The target is UPF0047 protein MJ1081 from Methanocaldococcus jannaschii: MLVIKMLFKYQIKTNKREELVDITPYIISAISESKVKDGIAVIYVPHTTAGITINENADPSVKHDIINFLSHLIPKNWNFTHLEGNSDAHIKSSLVGCSQTIIIKDGKPLLGTWQGIFFAEFDGPRRREFYVKIIGDK

The starting binder is an 88-residue minibinder: GPSPEELAADDRNLEMIVVLLQLGIADQQRKFAELRARRDEFRAEGEAGREEVEFLERVMEHIRQAIQAAQAALRRAQARRAEIAASQ

A model of the two together, with the target as the first chain:
Amino acid sequence: MLVIKMLFKYQIKTNKREELVDITPYIISAISESKVKDGIAVIYVPHTTAGITINENADPSVKHDIINFLSHLIPKNWNFTHLEGNSDAHIKSSLVGCSQTIIIKDGKPLLGTWQGIFFAEFDGPRRREFYVKIIGDK
Amino acid sequence: GPSPEELAADDRNLEMIVVLLQLGIADQQRKFAELRARRDEFRAEGEAGREEVEFLERVMEHIRQAIQAAQAALRRAQARRAEIAASQ
């Protein structure tokens, strides 16, 4: 029996310097297209000024609170040595991380009722991409 | 120059940054180990797992570089705290 292995690439457009973009629909779509019922999805953001996080999707204020907190803690003008003026974005990206692994169960991402999967933009607006690598169980 | 009150506020902020960087580095190290274990499983499949090995190694290299960047930021934050402490 062959194990399903598929790689999806998506492009999105971010509209603010810093924001969380709900990419859960893309993950659901990738899993559906793959026909995988049980397995994993590895989500990868190939940008050093962006990241990926799983957090609450039910209350929009949580997204704003996360962005506001990171901006307060690591402001754009923090004492940086990076010449491009976006060292805060690189630090925020490193804290949030570039990858998440999601369990696929019964053809769906295994998320809590209130969870969403978010692309975290720290140096937008930009055209961005992310990958979803789907690996079915044996 | 900054007032004593501004230095104290900076130090409290840096303390929080230090903790967050330490937790983030630990989290990224755990993710790296998990991906490495999965990469090794695909490596054992030979050519059949080649694309998965390539993908996972790309992610692992990005995480490695992110850990290095976070460790450098951590050292800078700790050095700044030491400077503030010495300026009392």

The binder lays two helices across a site that runs from the target's strands (Lys5, Val42, Tyr44, Tyr131, Lys133) to its helices and nearby loops (Leu73, Trp78, Ile91, Ser94, Leu95). Every structure and outcome here comes from computational prediction, with no assay behind it. Each design is compared with the parent, meaning the best design so far.

The first design is Asn13His + Leu21Tyr + Ala69Leu. In the starting binder, Asn13 hydrogen-bonds to the backbone of target Leu73, Leu21 rests on target Leu95, and Ala69 has no steady partner. The set is computed to be neutral and is dropped. His13 adds packing against target Leu73 and Trp78, Tyr21 reaches target Ile91, and Leu69 meets target Glu84, but losses elsewhere may offset these gains.

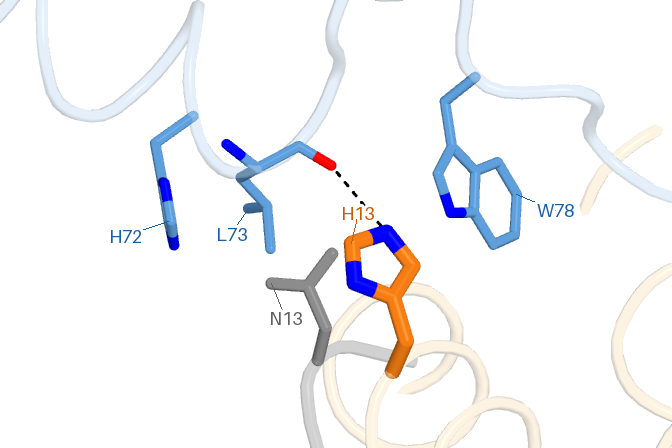
Asn13His near target His72, Leu73 and Trp78, with the old side chain gray, the new one orange and target residues blue. Here and below, any dashes link polar atoms that lie close in one sampled model; the text goes by what most predictions agree on, which may be fewer bonds.

Leu21Tyr + Ala69Leu + Ala73Glu repeats two of those changes, at the leucine on target Leu95 and the unengaged Ala69, and replaces another helix 2 alanine. This is computed to be favorable and becomes the parent. Tyr21 spans target Ile91 and Leu95, Leu69 meets target His90, and Glu73 lies against target Ile91. The larger side chains probably cover this target helix better. Comparison with the first design points to Glu73, although position 13 differs too.

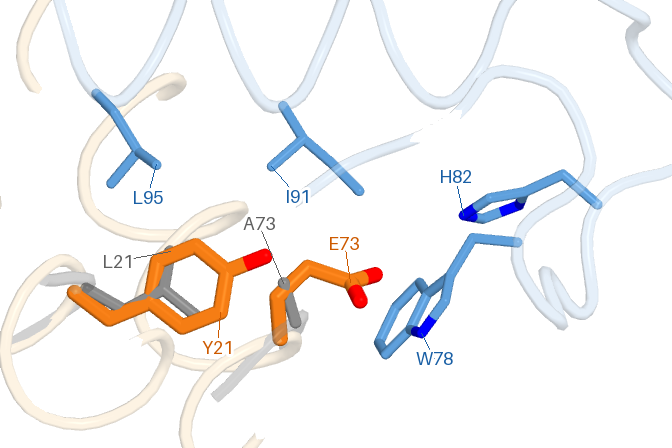
Leu21Tyr and Ala73Glu with target Trp78, His82, Ile91 and Leu95.

Leu35Phe + Glu52Thr + Arg58Phe faces the strands, where Leu35 grazes target Val42 and Thr101, Glu52 forms a salt bridge with target Lys133, and Arg58 leans on target Tyr44. The result is computed to be strongly unfavorable. Both phenylalanines find packing, Phe58 against target Tyr44 and Tyr131, but Thr52 offers the lysine a hydrogen bond without a countercharge, and binder Phe55 loses target Tyr44. Either loss could outweigh the added aromatic surface.

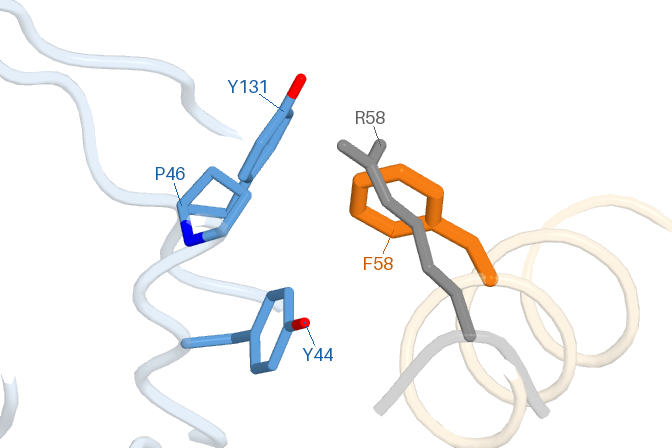
Arg58Phe with target Tyr44, Pro46 and Tyr131.

In Gln28Asn + Lys31Glu + Arg58Gln, the first two residues start out skimming the target between Ser94 and Gln100, while Arg58 touches target Tyr44. The computed effect is negligible, so the parent stays. Asn28 hydrogen-bonds to the backbone of target Ser94, Glu31 bonds to target Ser99 and Thr101, and Gln58 keeps the tyrosine contact. The new bonds may only repay the cost of taking polar groups out of water.

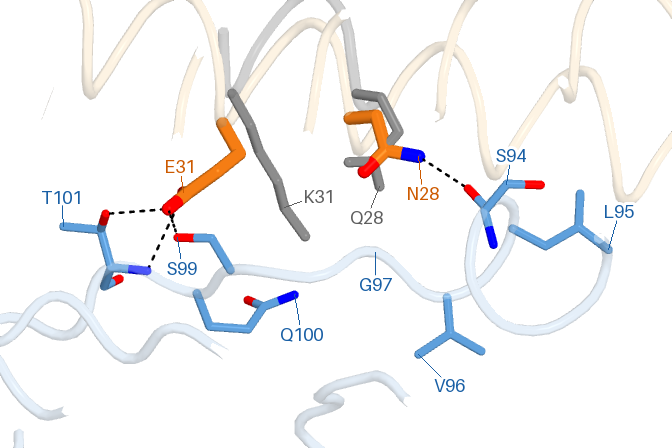
Lys31Glu and Gln28Asn along target Ser94, Val96, Ser99 and Thr101.

Next is Phe42Leu + Val59Ile + Glu73Met, at residues touching target Ile135, Tyr44 and Ile91, respectively. It is computed to be unfavorable. All three contacts survive, and Met73 adds target Trp78 and Phe80, but binder His62 loses target Pro46. The bulkier Ile59 may nudge that histidine, or position 73 may prefer a carboxylate to more hydrophobic surface.

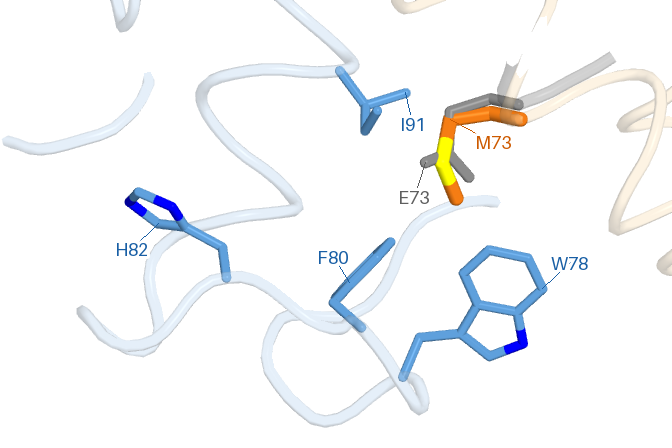
Glu73Met among target Trp78, Phe80, His82 and Ile91.

Asn13Thr + Phe55Thr + Glu73Leu involves both helices. Asn13 brushes target His72, Glu73 lies on target Ile91, and Phe55 sits among target Leu7, Val42, Tyr44, Tyr131 and Lys133. The combination is computed to be highly unfavorable. The binder can no longer be placed reliably, so there are no new contacts to read. The likeliest cause is that threonine is too small and polar to fill the space left by Phe55, though that change is not isolated.

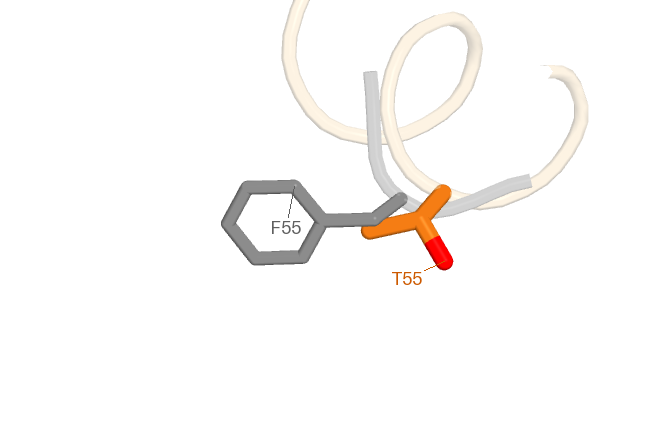
Phe55Thr, with the old binder laid onto the new pose and no target residue near enough to draw.

Tyr21Ser + Ala66Asn + Leu69Thr surrounds one target helix, with Tyr21 on its Ile91 and Leu95, Ala66 on its Ser94 and Leu69 on its His90. This one is computed to be about level with the parent, which is kept. Ser21 hardly reaches the target, while Asn66 and Thr69 both touch target Ser94. New helix 1 contacts with target Leu73, Ile74 and Trp78 may make up for the missing ring.

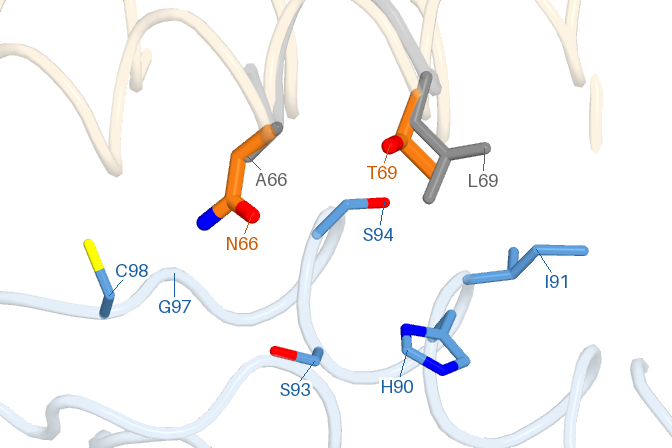
Leu69Thr and Ala66Asn with target His90, Ile91, Ser94 and Cys98.

Consider Lys31Ile + His62Tyr + Ala70Met. Lys31 and Ala70 make only glancing contact, whereas His62 hydrogen-bonds to target Tyr44 and nestles against it and target Pro46 and Cys98. The design is computed to be unfavorable by a wide margin. Tyr62 trades that hydrogen bond for bonds to the backbone of target His47 and Thr48, Ile31 has no steady contact, and Met70 covers target Ser94 and Leu95. The loop may suit histidine's smaller ring, but the other changes could share the blame.

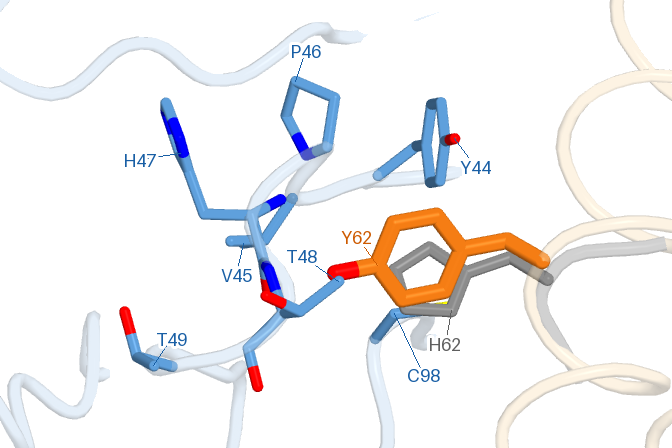
His62Tyr beside target Tyr44, Pro46, His47, Thr48 and Cys98.

Arg58Gln + Glu73Met + Ile84Arg replaces the residues on target Tyr44 and Ile91, plus an isoleucine with no steady contact. The computed outcome is unfavorable. Gln58 and Met73 keep the same partners, and Arg84 finds none. Since Gln58 has appeared in a neutral design and Met73 in another unfavorable one, suspicion falls on losing Glu73, though the contacts do not show why.

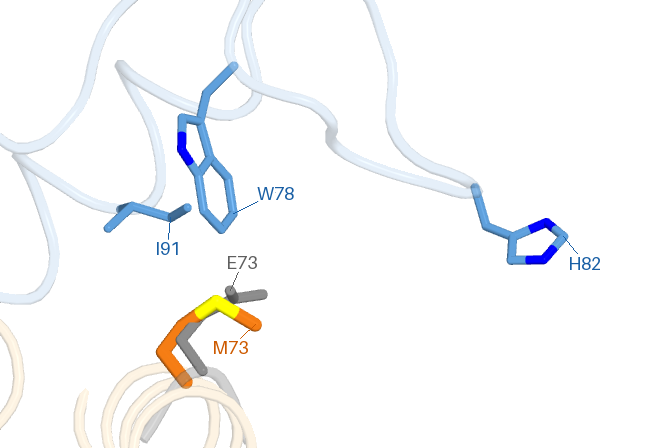
Glu73Met with target Trp78, His82 and Ile91.

With Lys31Glu + Arg58Gln + Arg76Gln, the outgoing Lys31 skims target Val96, Ser99 and Gln100, Arg58 rests on target Tyr44, and Arg76 just reaches target Thr81. Together the changes are computed to be unfavorable. Glu31 again bonds to target Ser99 and Thr101, and both glutamines keep the old contacts. Relative to the earlier neutral Glu31 design, this has Gln76 and lacks Asn28, but nothing at the interface clearly explains the gap.

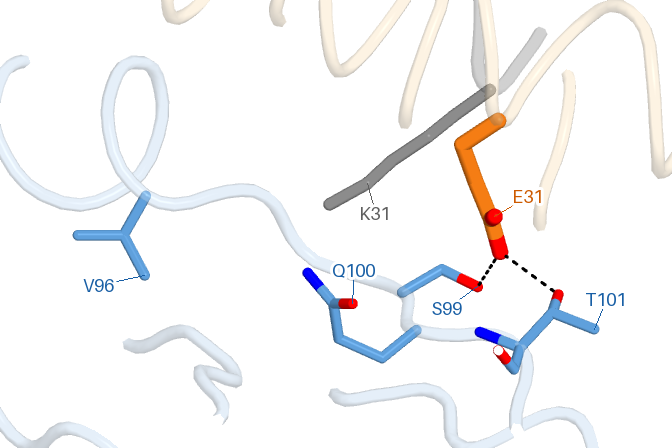
Lys31Glu facing target Val96, Ser99, Gln100 and Thr101.

Leu20Tyr + Phe42Tyr + Phe55Glu alters a leucine grazing target Leu73 and Leu95, the ring on target Ile135, and the ring amid target Leu7, Val42 and Tyr44. It is computed to be severely unfavorable. The prediction settles on no dependable arrangement of the two chains. A charge is costly to bury against such a nonpolar patch, and the parallel with Phe55Thr suggests that Phe55 anchors the binder.

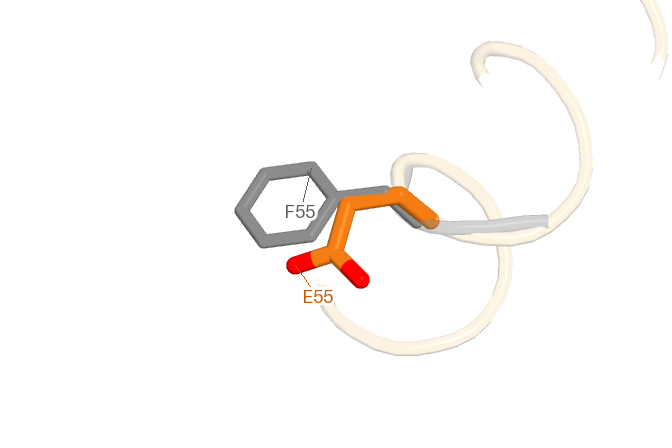
Phe55Glu, with the old binder overlaid on the new pose and no target residue within drawing range.

In Leu20Met + Tyr21Val + Arg76Leu, Leu20 and Arg76 begin with faint contacts, and Tyr21 covers target Ile91 and Leu95. This trio is computed to be unfavorable. Met20 settles on target Leu73 and Leu76 on target Thr81, while Val21 retains only target Leu95. Losing the ring is an incomplete explanation, given the neutral design with Ser21, so the new side chains at 20 or 76 may also carry a cost.

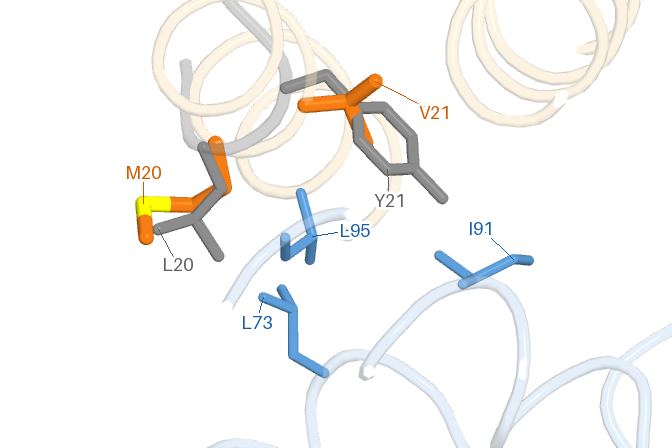
Leu20Met and Tyr21Val with target Leu73, Ile91 and Leu95.

Lys31Tyr + Ile63Leu + Ala66Asp covers the middle of the site, where Lys31 brushes target Ser99 and its neighbors, Ile63 grazes target Cys98, and Ala66 sits against target Ser94. The effect is computed to be strongly unfavorable. Tyr31 bonds to target Ser99 and Thr101, Leu63 and Asp66 keep the old partners, and binder Arg38 leaves target Ile40. Asn66 is tolerated in an earlier design, so a partly buried charge on Asp66 is a plausible cause, as is the bulk of Tyr31.

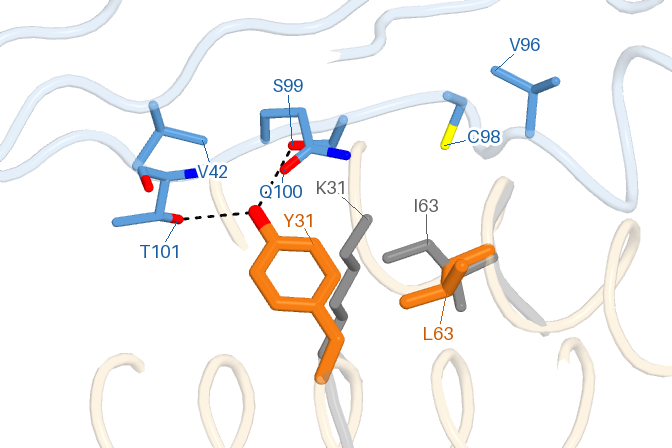
Lys31Tyr and Ile63Leu near target Val42, Cys98, Ser99 and Thr101.

Tyr21Ile + His62Gln + Arg76Ile exchanges the ring on target Ile91 and Leu95, the histidine bonded to target Tyr44, and the arginine near target Thr81. The design is computed to be very unfavorable. Gln62 keeps the bond and adds others to the backbone of target Val45 and His47, and Ile76 meets target Thr81. However, Ile21 makes little contact, and binder residues 38, 58 and 66 lose their packing. As with Tyr62, extra hydrogen bonds may be no substitute for histidine's shape.

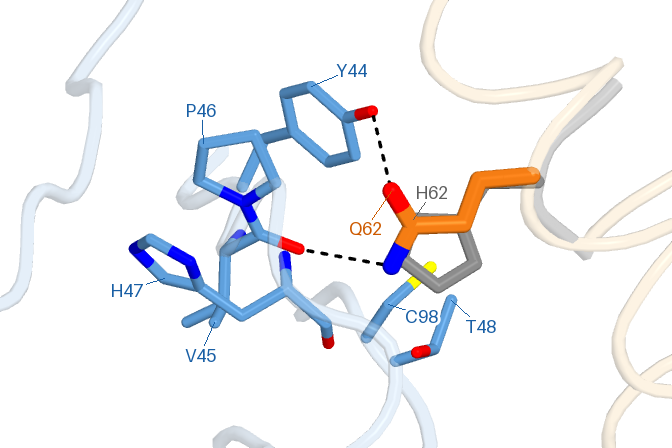
His62Gln beside target Tyr44, Val45, Pro46 and His47.

For Ile17Leu + Ala72Arg + Arg76Gly, Ile17 starts on target Leu73, Ala72 has no steady partner, and Arg76 skims target Thr81. The computed result is essentially unchanged, and the set is not kept. Leu17 extends to target Ile74 and Trp78, while Arg72 and Gly76 add no contacts. Binder Ala66 and Glu73 slip off target Ser94 and Ile91, perhaps cancelling the gain.

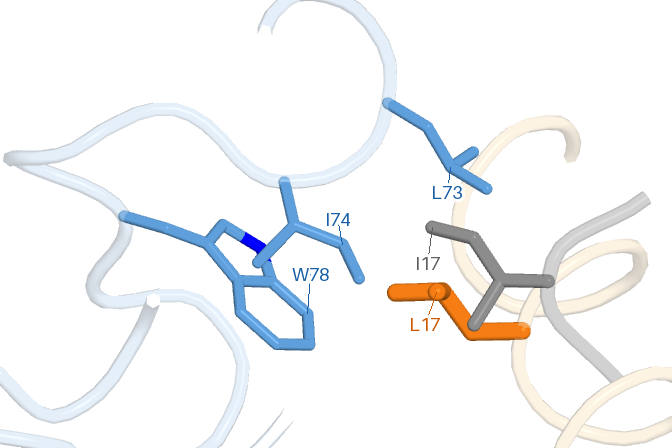
Ile17Leu with target Leu73, Ile74 and Trp78.

Asn13His + Arg38Leu + Arg76Gly replaces an asparagine brushing target His72 and two arginines, one on target Ile40 and one near target Thr81. This is computed to be favorable, and all three changes pass into the new parent. His13 bonds to the backbone of target Leu73 and lies against that residue and target Trp78. Leu38 keeps target Ile40, Gly76 has no steady contact, and binder Ala48 and Glu52 regain their bonds to target Lys5. His13 and Gly76 each appear in neutral designs too, so matching a nonpolar leucine to the target's isoleucine may matter, alone or in combination.

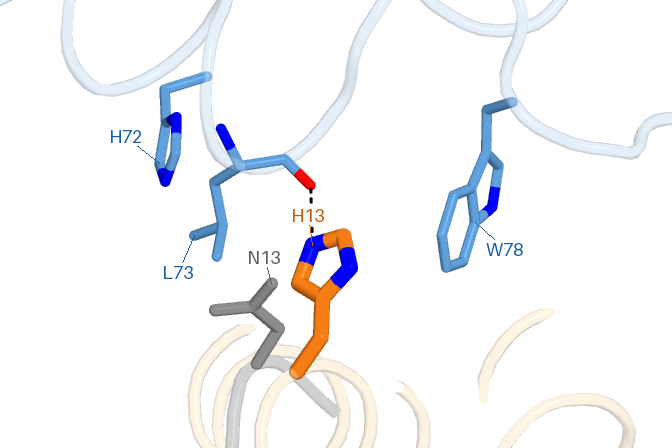
Asn13His against target His72, Leu73 and Trp78.

On this parent, Tyr21Phe + Lys31Glu + Arg58Gln revisits the ring on target Ile91 and Leu95, the lysine near target Ser99, and the arginine on target Tyr44. It is computed to be neutral and is set aside. Phe21 and Gln58 hold the same partners, suggesting that the hydroxyl of Tyr21 is dispensable. Glu31 makes its usual hydrogen bonds, possibly offset by binder His13 and Leu14 losing target Trp78.

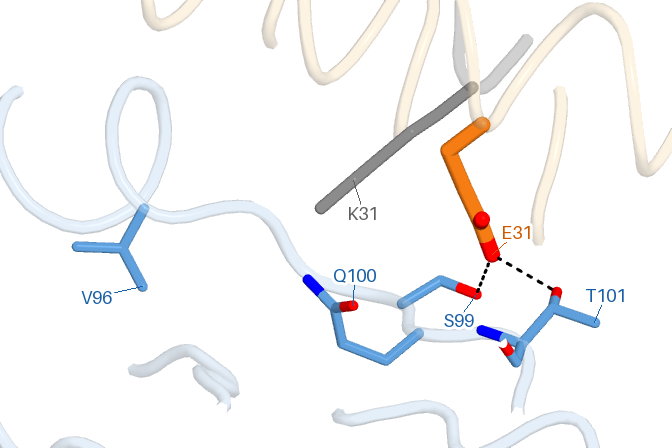
Lys31Glu with target Val96, Ser99, Gln100 and Thr101.

Leu38Ile + Gly49Gln + Leu69Ile changes the leucines on target Ile40 and His90, along with a glycine just within reach of target Lys5. No real difference is computed, so the parent stands. Gln49 hydrogen-bonds to the lysine as binder Ala48 lets go of it, Ile38 loosens its contact, and Ile69 shifts to target Ser94. This looks like an even exchange.

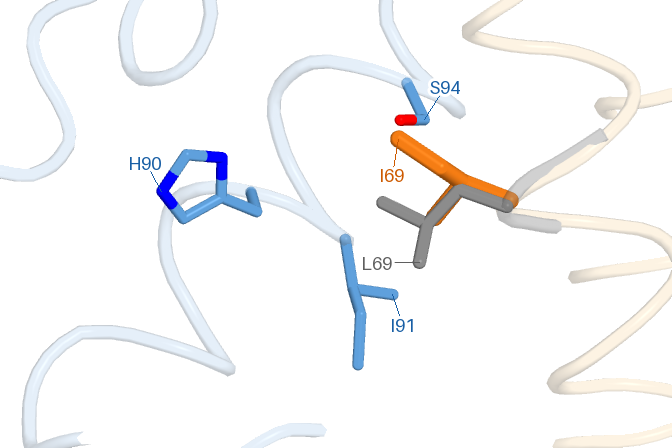
Leu69Ile with target His90, Ile91 and Ser94.

Asp10Glu + Ile17Leu + Leu20Ala lies wholly on helix 1. Asp10 has no steady partner, Ile17 touches target Leu73 and Trp78, and Leu20 rests on target Leu95. The set is computed to be favorable and is carried forward. Glu10 grazes target Trp78, Leu17 keeps both partners, and Ala20 only brushes target Leu73 and Leu95. These contacts do not explain the gain, although a smaller residue at 20 might let the helix settle more comfortably.

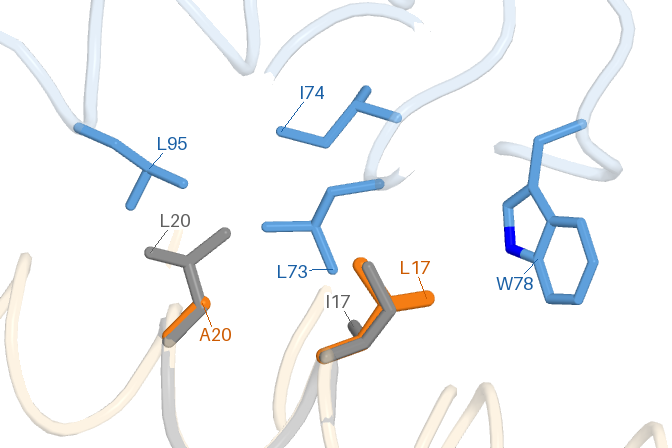
Ile17Leu and Leu20Ala with target Leu73, Ile74, Trp78 and Leu95.

That design is the best overall and is computed to be far more favorable than the start. It carries Asp10Glu + Asn13His + Ile17Leu + Leu20Ala + Leu21Tyr + Arg38Leu + Ala69Leu + Ala73Glu + Arg76Gly.

Its sequence is: GPSPEELAAEDRHLEMLVVAYQLGIADQQRKFAELRALRDEFRAEGEAGREEVEFLERVMEHIRQAIQLAQAELRGAQARRAEIAASQ

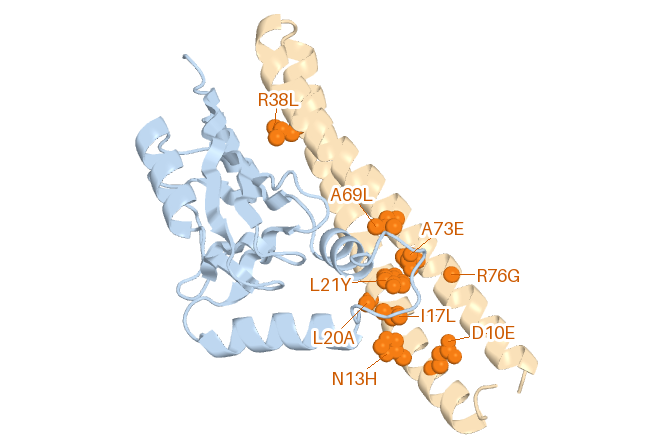
The whole final complex, with the target pale blue, the binder pale orange and side chains that differ from the start as orange spheres.

Against this target's strands and adjoining loop, the predictions favor a binder with Phe55 in the hydrophobic patch and His62 beside target Tyr44 and Pro46. Around these, the best design sets nonpolar Leu38 and Phe42 on target Ile40 and Ile135, with acidic Glu45 and Glu52 facing the target's lysines. On the helical side, the predictions favor His13, Leu14 and Leu17 around target Leu73 and Trp78, with a small residue at 20. Tyr21 or Phe21, Leu69 and Glu73 cover the helix bearing target Ile91, and Glu73 also hydrogen-bonds to target Thr81 in the final model.

Because the changes come in groups, these preferences are inferences. The predictions argue most strongly against replacing binder Phe55 or His62, and more tentatively against removing the charge at 52 or 73, putting aspartate at 66, or placing a bulky hydrophobic residue at 31. Extra hydrogen bonds to target Ser99 and Thr101 bring no computed benefit in any design that makes them.